# Engineering an antibody Fv against a Duganella DUF3717 protein

The target is a DUF3717 domain-containing protein from an unclassified Duganella.

Target sequence (residues cited without a prefix): MSERIEVLQLEAWINRLRAAQPPEAAELSEPLQVLAELYGRMIYAGQSAVELADLGEAQRALLRRLAADAPAMGPT

Starting Fv (heavy chain H: and light chain L:, each numbered sequentially): VH: EVQLVESGGGLVQPGGSLRLSCATSGYFSSYQSFHWVRQAPGKGLEWVASILPDNDNTNYNQRFKGRFTISLDKSKRTAYLQMNSLRAEDTAVYYCASIFPLLPNYWGQGTLVTVSS VL: DIQMTQSPSSLSASVGDRVTITCRASQSVKKFTNNFLHWYQQKPGKAPKVLISYATNLQSGVPSRFSGSGSGTDFTLTISSLQPEDFATYYCQHDYLPPLTFGQGTKVEIK

In silico complex, binder last:
């Protein structure tokens, strides 16, 4: 995982998670809620990237999990 | 999923006031904006106002010249539209809508406001 | 302010026809990779129903005969084979930045 997350990557994750939600889901999944919160903040602040250091622990943990589904970080 | 229920519509005389309510349930976020949109009989959709919970930032359609005020009670999860100095041309169905970037938009069923002597 | 212009204002069509409605924004409604442009269907006496979000995303429960395309300023809603329940008024709308604006609507009527 890089030290920063670009808005394009965040959009890709949101779009993937939104498409995967069951049509009958009553609530947004927790990962989707967390990403949408971050995206909303970035859009209203005019930010194209965010530093991982500026995020809460839950946000960082989620972003690391999502990055692990792509060939970005090796195991340690 | 977000659900929106408008209330407070009715018959009012020109020059009168009404306050519309939009009760929300389901997901609630500081970056989920709430909007009022109206539709006069036989006409298209017209945006009225919005509020963003994060900073209570409001935006208004200039046509209403400060006659309408949007507000949000976060504890009740309810948005309001205070309408003052009502005119016959304000007769419309008023819809509440919820917008959260990249997530589905949600609309209520609407509440009818009739301004007539 | 961003103006939304729909074309045509109305059309007559038969069941089974392919219907195309266009929407033009006076400036781009694209942020990064997503177009903040939505399509609605409205039947008399009913609230607008979202059909397509972000230009191309089909909403849950909407038939696959509906599709959206376009980017930036030019957008299209297509109904591949019109069904009886599709006779309605269709609106495009942007939420790129306030004020939100709607197209004037396109009424689809029985020929």
């Amino acid at each position: 995982m890089s030290e920063r997350i670009e808005v394009l990557q965040l959009e890709a994750w949101i779009n993937r998670l939104r498409a995967a939600q069951p049509p009958e889901a009553a609530e947004l999944s927790e990962p989707l809620q967390v990403l949408a919160e971050l995206y909303g903040r970035m859009i209203y602040a005019g930010q194209s990237a965010v530093e991982l250091a500026d995020l809460g622990e839950a946000q960082r943990a989620l972003l690391r999990r999502l990055a692990a589904d792509a060939p970005a970080m090796g195991p340690t | 999923e977000v659900q929106l229920v408008e209330s407070g519509g009715g018959l009012v005389q020109p020059g009168g006031s009404l306050r519309l309510s939009c009760a929300t349930s389901g997901y609630f976020s500081s970056y989920q904006s709430f909007h009022w949109v109206r539709q006069a009989p036989g006409k298209g959709l017209e945006w009225v106002a919005s509020i963003l919970p994060d900073n209570d930032n409001t935006n208004y359609n200039q046509r209403f010249k400060g006659r309408f005020t949007i507000s949000l009670d976060k504890s009740k999860r309810t948005a309001y539209l205070q309408m003052n100095s009502l005119r016959a041309e304000d007769t419309a169905v008023y819809y509440c809508a919820s917008i959260f970037p990249l997530l589905p938009n949600y609309w209520g069923q609407g509440t009818l406001v009739t301004v007539s002597s | 302010d961003i103006q939304m212009t729909q074309s045509p204002s109305s059309l007559s069509a038969s069941v089974g026809d392919r219907v195309t409605i266009t929407c033009r924004a006076s400036q781009s409604v694209k942020k990064f990779t997503n177009n903040f442009l939505h399509w609605y269907q409205q039947k008399p006496g009913k609230a607008p129903k979202v059909l397509i979000s972000y230009a191309t995303n089909l909403q849950s429960g909407v038939p696959s005969r509906f599709s959206g395309s376009g980017s930036g300023t030019d957008f299209t809603l297509t109904i591949s084979s019109l069904q009886p329940e599709d006779f309605a008024t269709y609106y495009c709308q942007h939420d790129y930045l306030p004020p939100l604006t709607f197209g004037q609507g396109t009424k689809v009527e029985i020929k």

All structures and binding effects here are computed rather than measured, and may be mistaken.

## Mutant 1

Four changes are made together: H:Ser30 to Asp, H:Tyr31 to Arg, H:Ser33 to Val and L:Asn57 to Glu. Predicted binding is reduced, so the starting design remains the reference. H:Tyr31 originally lies against Gly40, Arg41 and Tyr44, whereas the mutant cannot be placed reliably. Like charges may repel, with H:Arg31 near Arg41 and H:Asp30 near Glu37.

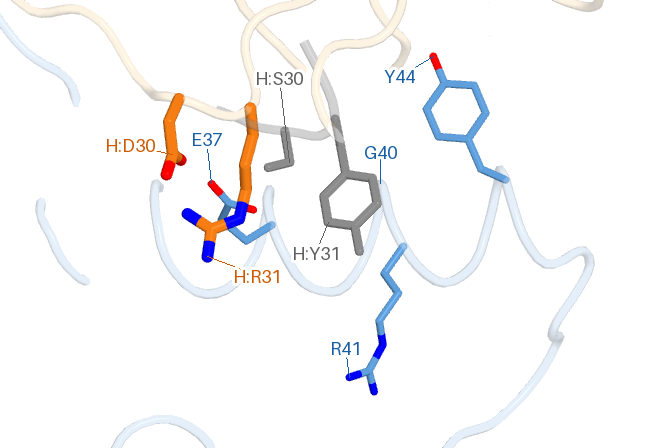
H:Tyr31 to Arg and H:Ser30 to Asp, overlaid on the reference pose, with old side chains gray, new ones orange and the target's Glu37, Gly40, Arg41 and Tyr44 blue. Dashes in these pictures mark polar contacts in a single prediction; some don't hold up in repeat predictions, and the text doesn't count them.

## Mutant 2

Changing H:Asn57 to Asp is predicted to be advantageous, and this mutant becomes the reference. Neither the amide nor the carboxylate at this CDR-H2 position makes a lasting contact with the target, so the contacts do not explain the gain.

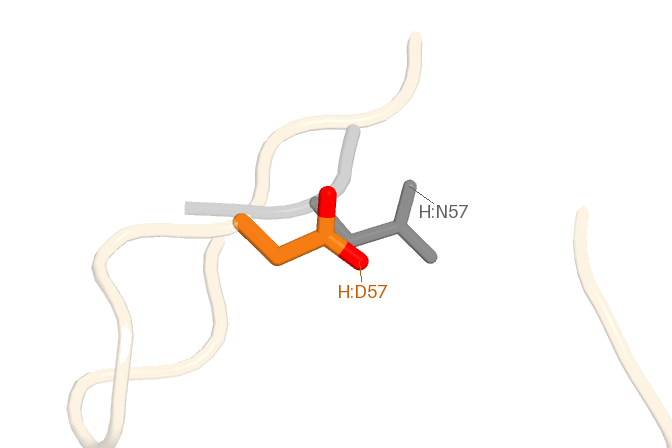
H:Asn57 to Asp, with no target residue near enough to show.

## Mutant 3

With H:Tyr31 to Arg alone, predicted binding is greatly reduced. The CDR-H1 tyrosine covers a helical patch formed by Glu37, Gly40, Arg41 and Tyr44, and arginine leaves the binding mode uncertain. A flat ring probably suits the space over Gly40 better than a flexible cation beside Arg41.

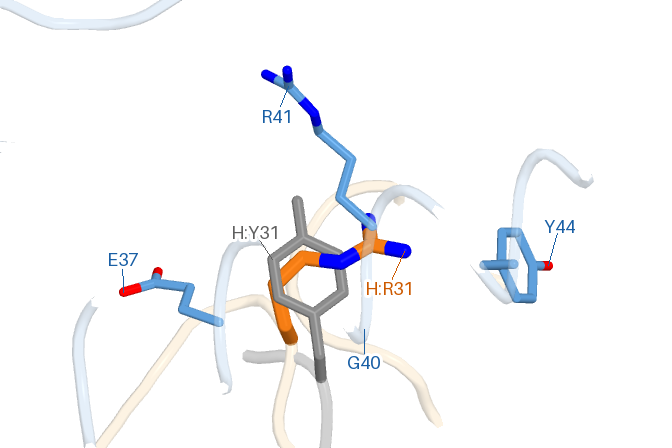
H:Tyr31 to Arg beside Glu37, Gly40, Arg41 and Tyr44.

## Mutant 4

On changing H:Asp56 to Gly, the modelled interface deteriorates. Neither residue steadily touches the target. Elsewhere, H:Tyr27 gains a hydrogen bond to Glu37 but loses its contact with Leu28. Glycine may loosen CDR-H2, although the contacts give no direct explanation.

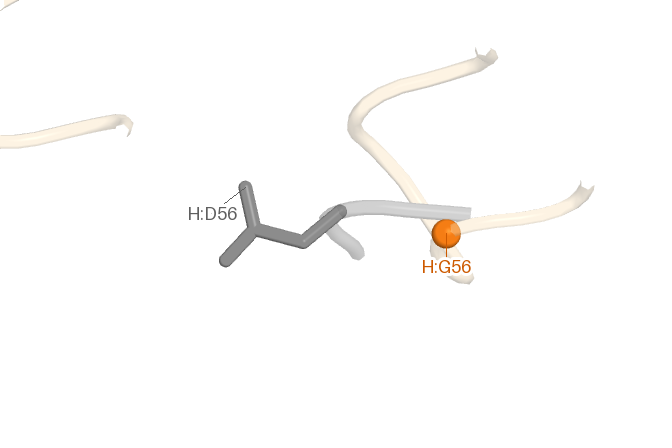
H:Asp56 to Gly, with no target residue in range.

## Mutant 5

The combination of H:Tyr31 to Ile, H:Leu102 to Ile and L:Phe32 to Tyr is predicted to be severely damaging. Besides removing the ring over Gly40, it alters the CDR-H3 leucine that meets Glu11, Ile14 and Tyr39, and the CDR-L1 ring that meets Val7, Ile43, Gln47 and Ser48. No dependable complex emerges, and the three effects cannot be separated.

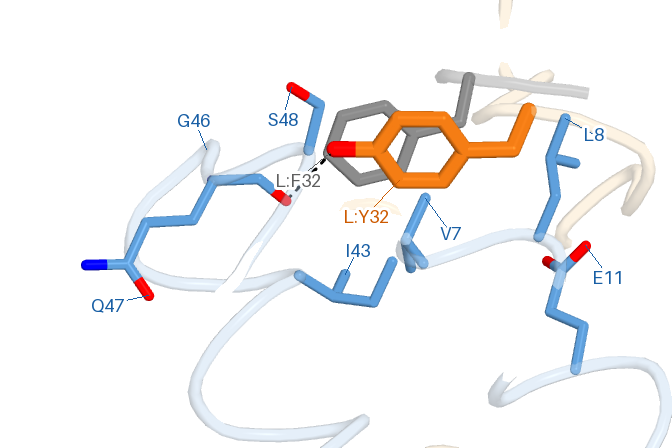
L:Phe32 to Tyr near Val7, Ile43, Gln47 and Ser48.

## Mutant 6

Here the changes are H:Gly26 to Arg, H:Leu52 to Arg and L:Phe32 to Tyr. Predicted binding is reduced. H:Arg26 only grazes Glu27, as glycine does, and H:Arg52 keeps the contact with Tyr44. L:Tyr32 retains Val7 and Ile43 but exchanges Gln47 and Ser48 for Leu8 and Glu11. Since a defined complex survives this tyrosine, it is unlikely to explain mutant 5 by itself.

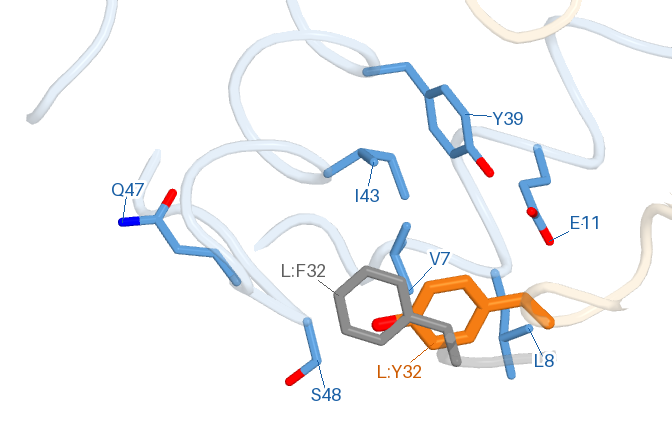
L:Phe32 to Tyr among Val7, Leu8, Glu11 and Ile43.

## Mutant 7

H:Ser33 to Thr, in CDR-H1, is predicted to be damaging. Serine scarcely reaches Tyr44, while threonine, with its extra methyl group, rests against it. The branched side chain may crowd this site: an added contact need not be a favorable one.

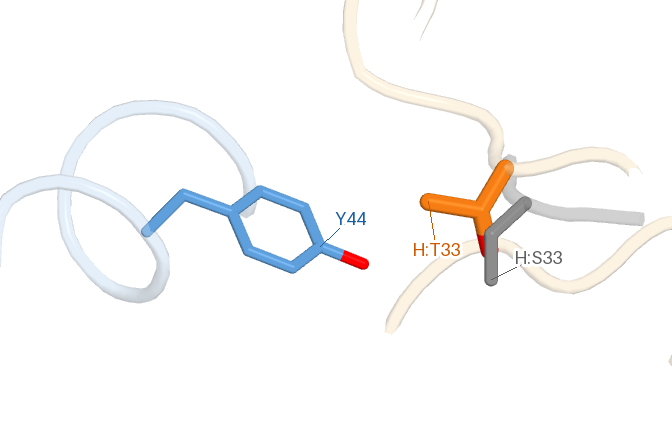
H:Ser33 to Thr next to Tyr44.

## Mutant 8

With H:Phe28 to Tyr, H:Leu103 to Met and L:Thr33 to Gly, the modelled interface improves, and all three changes enter the reference. H:Tyr28 forms a backbone hydrogen bond to Gln33, which phenylalanine only brushes. H:Met103 keeps leucine's contacts with Leu28 and Ala36 and adds Arg18 and Leu32, plausibly because its unbranched chain reaches further. L:Gly33 gives up Leu8 but bonds to Glu11 through its backbone. No one change can be credited.

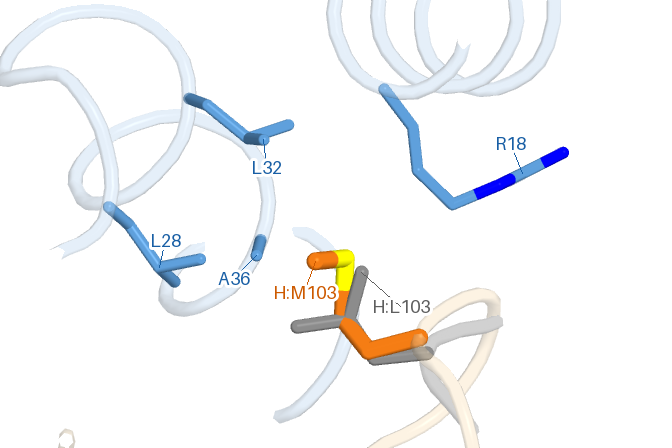
H:Leu103 to Met among Arg18, Leu28, Leu32 and Ala36.

## Mutant 9

This mutant carries H:Pro53 to Thr, L:Lys31 to Arg and L:Asn34 to Thr. Predicted binding is sharply reduced. Yet L:Arg31 still lies against Ile43, L:Thr34 still bonds to Glu11, and H:Thr53, like proline, has no stable target contact. Elsewhere, H:Ser30 gains a hydrogen bond to Glu37 and H:Met103 loses Ala36. These small shifts hardly account for so large an effect.

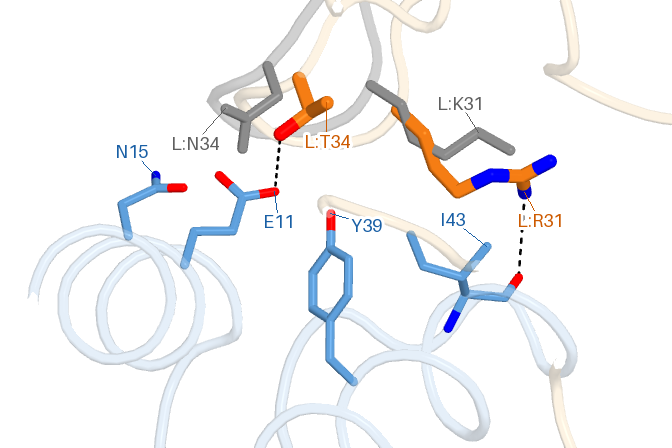
L:Asn34 to Thr and L:Lys31 to Arg, with Glu11, Asn15, Tyr39 and Ile43.

## Mutant 10

H:Pro53 to Thr, L:Lys31 to Arg and L:Asn34 to Thr are now joined by H:Asp54 to Lys. Predicted binding is improved, and all four are carried forward. The light-chain contacts with Ile43 and Glu11 persist, and H:Phe100 gains Leu28.

Only H:Lys54 distinguishes this mutant from mutant 9, so it accounts for the reversal in this background, despite making no steady target contact. An effect on loop shape or local electrostatics is possible. A general preference for positive charge in CDR-H2 would not fit mutants 2 and 4.

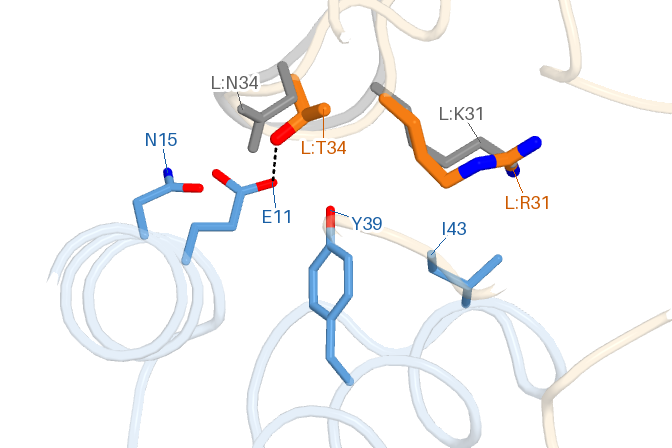
L:Asn34 to Thr and L:Lys31 to Arg near Glu11, Asn15, Tyr39 and Ile43.

## Mutant 11

Together, H:Ser29 to Thr, H:Leu102 to Arg and L:Phe32 to Asp are predicted to be highly damaging. In the reference, H:Ser29 bonds to Glu37, H:Leu102 sits against Glu11, Ile14 and Tyr39, and L:Phe32 covers Val7, Gln47 and Ser48. The mutant has no convincing bound orientation, perhaps because charges replace two hydrophobic side chains at the interface.

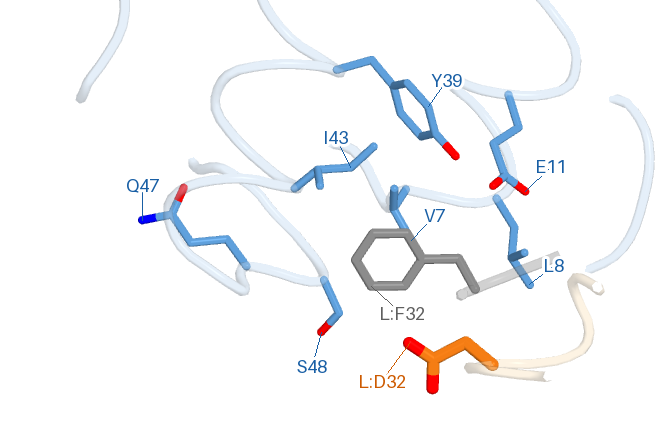
L:Phe32 to Asp, overlaid on the reference pose near Val7, Gln47 and Ser48.

## Mutant 12

The changes are H:Tyr28 to Val, H:Ser30 to Leu, H:Phe100 to Ser and L:Asn57 to His. The modelled interface deteriorates severely, leaving the Fv's position uncertain. H:Phe100 normally spans Leu28, Ala36 and Glu37, a surface that serine is too small to cover. This is a likely contributor, though the backbone bond from H:Ser30 to Glu37 may also suffer.

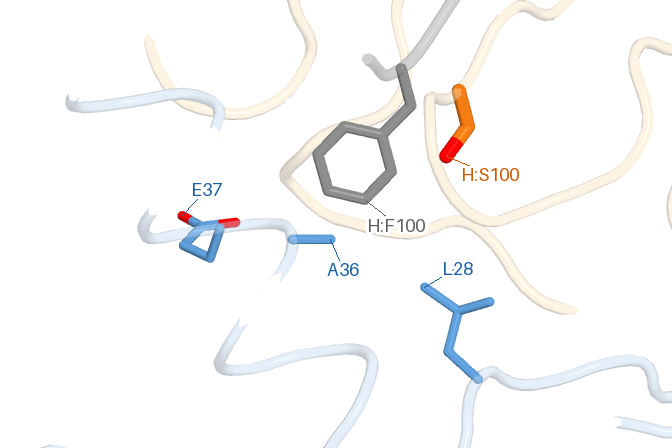
H:Phe100 to Ser, overlaid on the reference pose beside Leu28, Ala36 and Glu37.

## Mutant 13

After the single change H:Leu52 to Phe, predicted binding is reduced. Both side chains meet Tyr44, but other contacts shift. H:Tyr27 gains Gln33 and Glu37, and H:Lys54 reaches Tyr44, while H:Glu1 loses Ala25, H:Phe100 loses Leu28 and H:Met103 loses Arg18. The bulkier ring may reseat the Fv at the expense of CDR-H3.

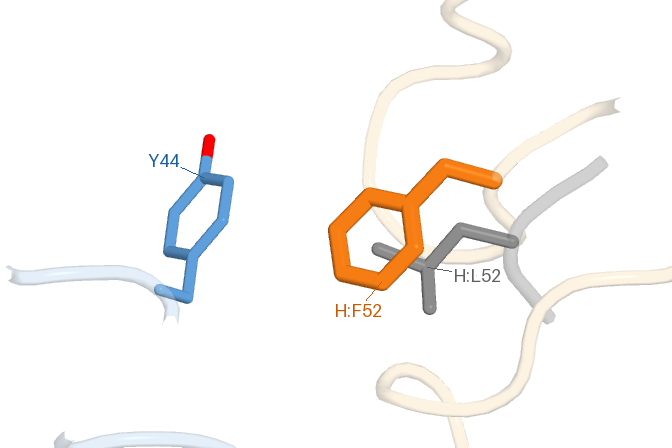
H:Leu52 to Phe against Tyr44.

## Mutant 14

H:Tyr31 to Ile, H:Leu102 to Ile, H:Met103 to Leu and L:Phe32 to Tyr are combined, and predicted binding is greatly reduced. As with mutant 5, which shares three of these changes, no reliable complex is obtained. The changes adopted since then apparently cannot offset disturbing the contacts around Gly40, Ile14, Leu32 and Val7 at once.

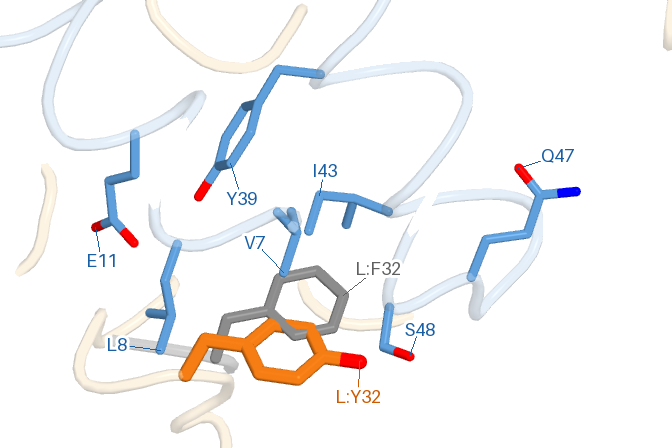
L:Phe32 to Tyr beside Val7, Ile43, Gln47 and Ser48.

## Mutant 15

With H:Leu102 to Ile, L:Arg31 to Lys and L:Asn57 to Gln, the modelled interface deteriorates markedly. H:Ile102 keeps Ile14, Tyr39 and the backbone bond to Arg18, but trades Glu11 for Leu32 and Ala36. New hydrogen bonds link L:Lys31 to the backbone of Ile43 and L:Gln57 to Arg18. Isoleucine's branch near the backbone may fit poorly, but its effect is not isolated.

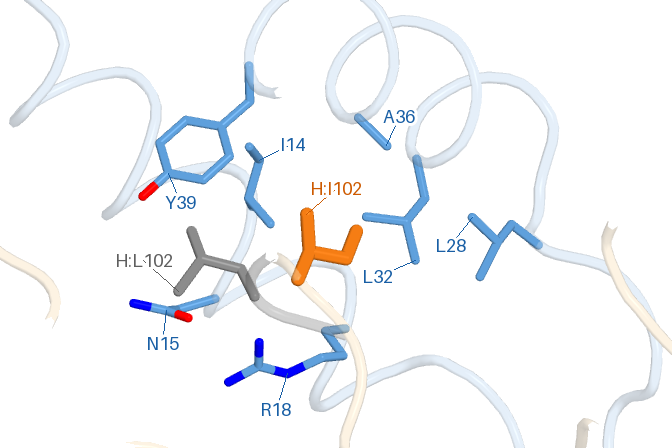
H:Leu102 to Ile among Ile14, Arg18, Leu32, Ala36 and Tyr39.

## Mutant 16

The set H:Leu52 to Val, H:Leu102 to Phe and L:Phe36 to Ile is predicted to be strongly damaging. H:Phe102 preserves leucine's contacts, whereas H:Val52 hardly reaches Tyr44 and L:Ile36 loses Ile43. Among other shifts, H:Tyr27 and H:Phe100 both leave Leu28. All three replacements are hydrophobic, which suggests that size and shape also matter.

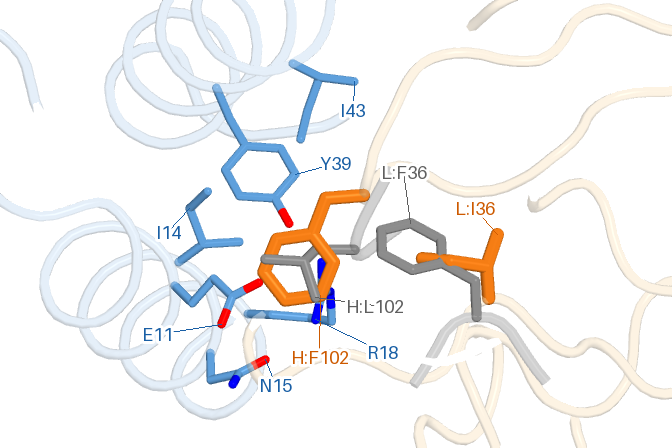
H:Leu102 to Phe and L:Phe36 to Ile, with Glu11, Ile14, Arg18, Tyr39 and Ile43.

## Mutant 17

On changing H:Tyr27 to Thr, H:Tyr28 to Thr and L:Gly33 to Gln, predicted binding is much reduced. H:Thr27 still touches Leu28 but lacks tyrosine's backbone pairing with Ala26, and H:Thr28 loses a marginal contact with Gln33. L:Gln33 keeps the Glu11 bond and adds Leu8, while L:Phe32 loses Gln47. The two aromatic rings may help hold CDR-H1 in shape.

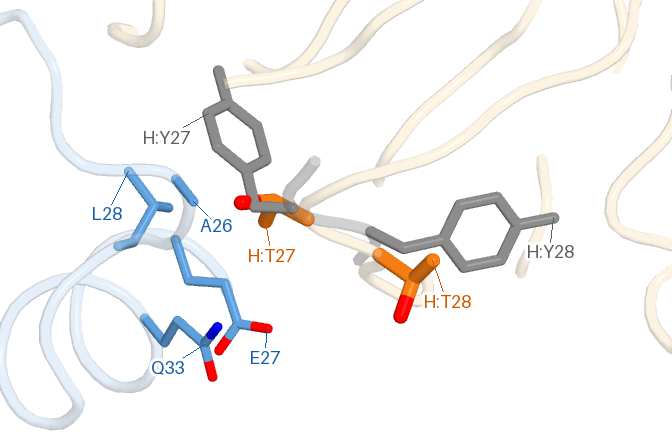
H:Tyr27 to Thr and H:Tyr28 to Thr near Ala26, Glu27, Leu28 and Gln33.

## Mutant 18

L:Phe32 to Asn is predicted to be severely damaging on its own. Phenylalanine rests on Val7, Gln47 and Ser48, and with asparagine the bound arrangement is no longer well defined. A small polar amide probably cannot replace the ring's broad nonpolar surface.

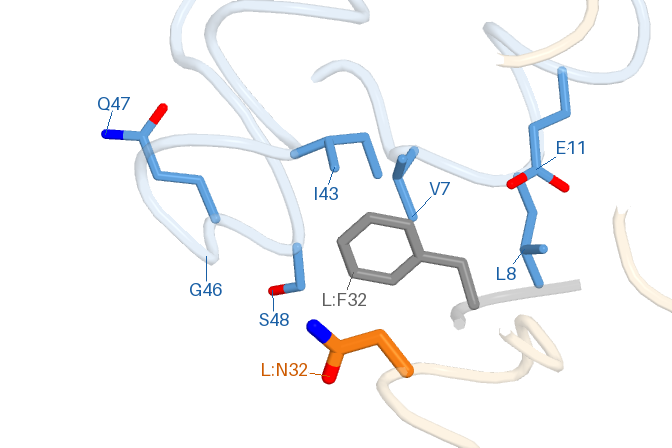
L:Phe32 to Asn near Val7, Ile43, Gln47 and Ser48.

## The resulting design

Mutant 10 is the best design overall, with predicted binding greatly improved over the start. It carries H:Phe28 to Tyr, H:Pro53 to Thr, H:Asp54 to Lys, H:Asn57 to Asp, H:Leu103 to Met, L:Lys31 to Arg, L:Thr33 to Gly and L:Asn34 to Thr.

Final sequence: VH: EVQLVESGGGLVQPGGSLRLSCATSGYYSSYQSFHWVRQAPGKGLEWVASILTKNDDTNYNQRFKGRFTISLDKSKRTAYLQMNSLRAEDTAVYYCASIFPLMPNYWGQGTLVTVSS VL: DIQMTQSPSSLSASVGDRVTITCRASQSVKRFGTNFLHWYQQKPGKAPKVLISYATNLQSGVPSRFSGSGSGTDFTLTISSLQPEDFATYYCQHDYLPPLTFGQGTKVEIK

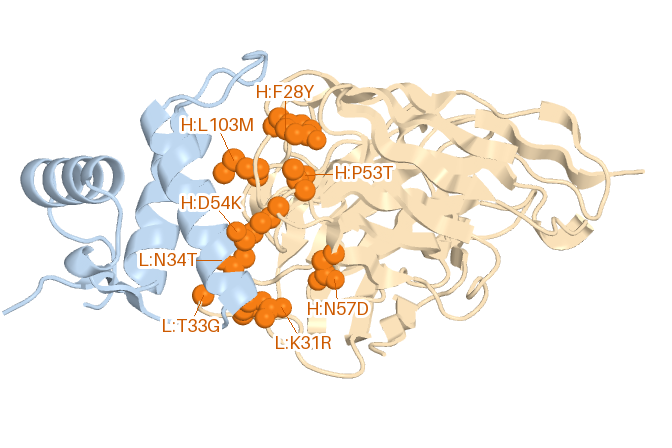
The final complex, with the target pale blue, the Fv pale orange and side chains that differ from the start as orange spheres.

## What the target wants from a binder

The predictions most clearly favor two aromatic anchors: H:Tyr31 over Gly40 and L:Phe32 beside Val7. Between them, they favor a hydrophobic CDR-H3, with H:Phe100, H:Pro101, H:Leu102 and H:Met103 covering Ile14, Leu28, Leu32, Ala36 and Tyr39, although the evidence here comes from contacts and combined changes. Near Tyr44, medium-sized H:Leu52 and small H:Ser33 are preferred, while L:Phe36 supplies a ring against Ile43.

Modelled hydrogen bonds border this core. H:Ser29 and H:Ser30 engage Glu37, L:Gly33 and L:Thr34 engage Glu11, and the backbones of H:Tyr27 and H:Leu102 engage Ala26 and Arg18, respectively. H:Lys54, H:Asp56 and H:Asp57 are favored without steady contacts.

The predictions argue against charged or small polar replacements for the anchors and against extra bulk beside Tyr44. Every mutant that replaces H:Leu102 also fares poorly, even when the replacement is hydrophobic.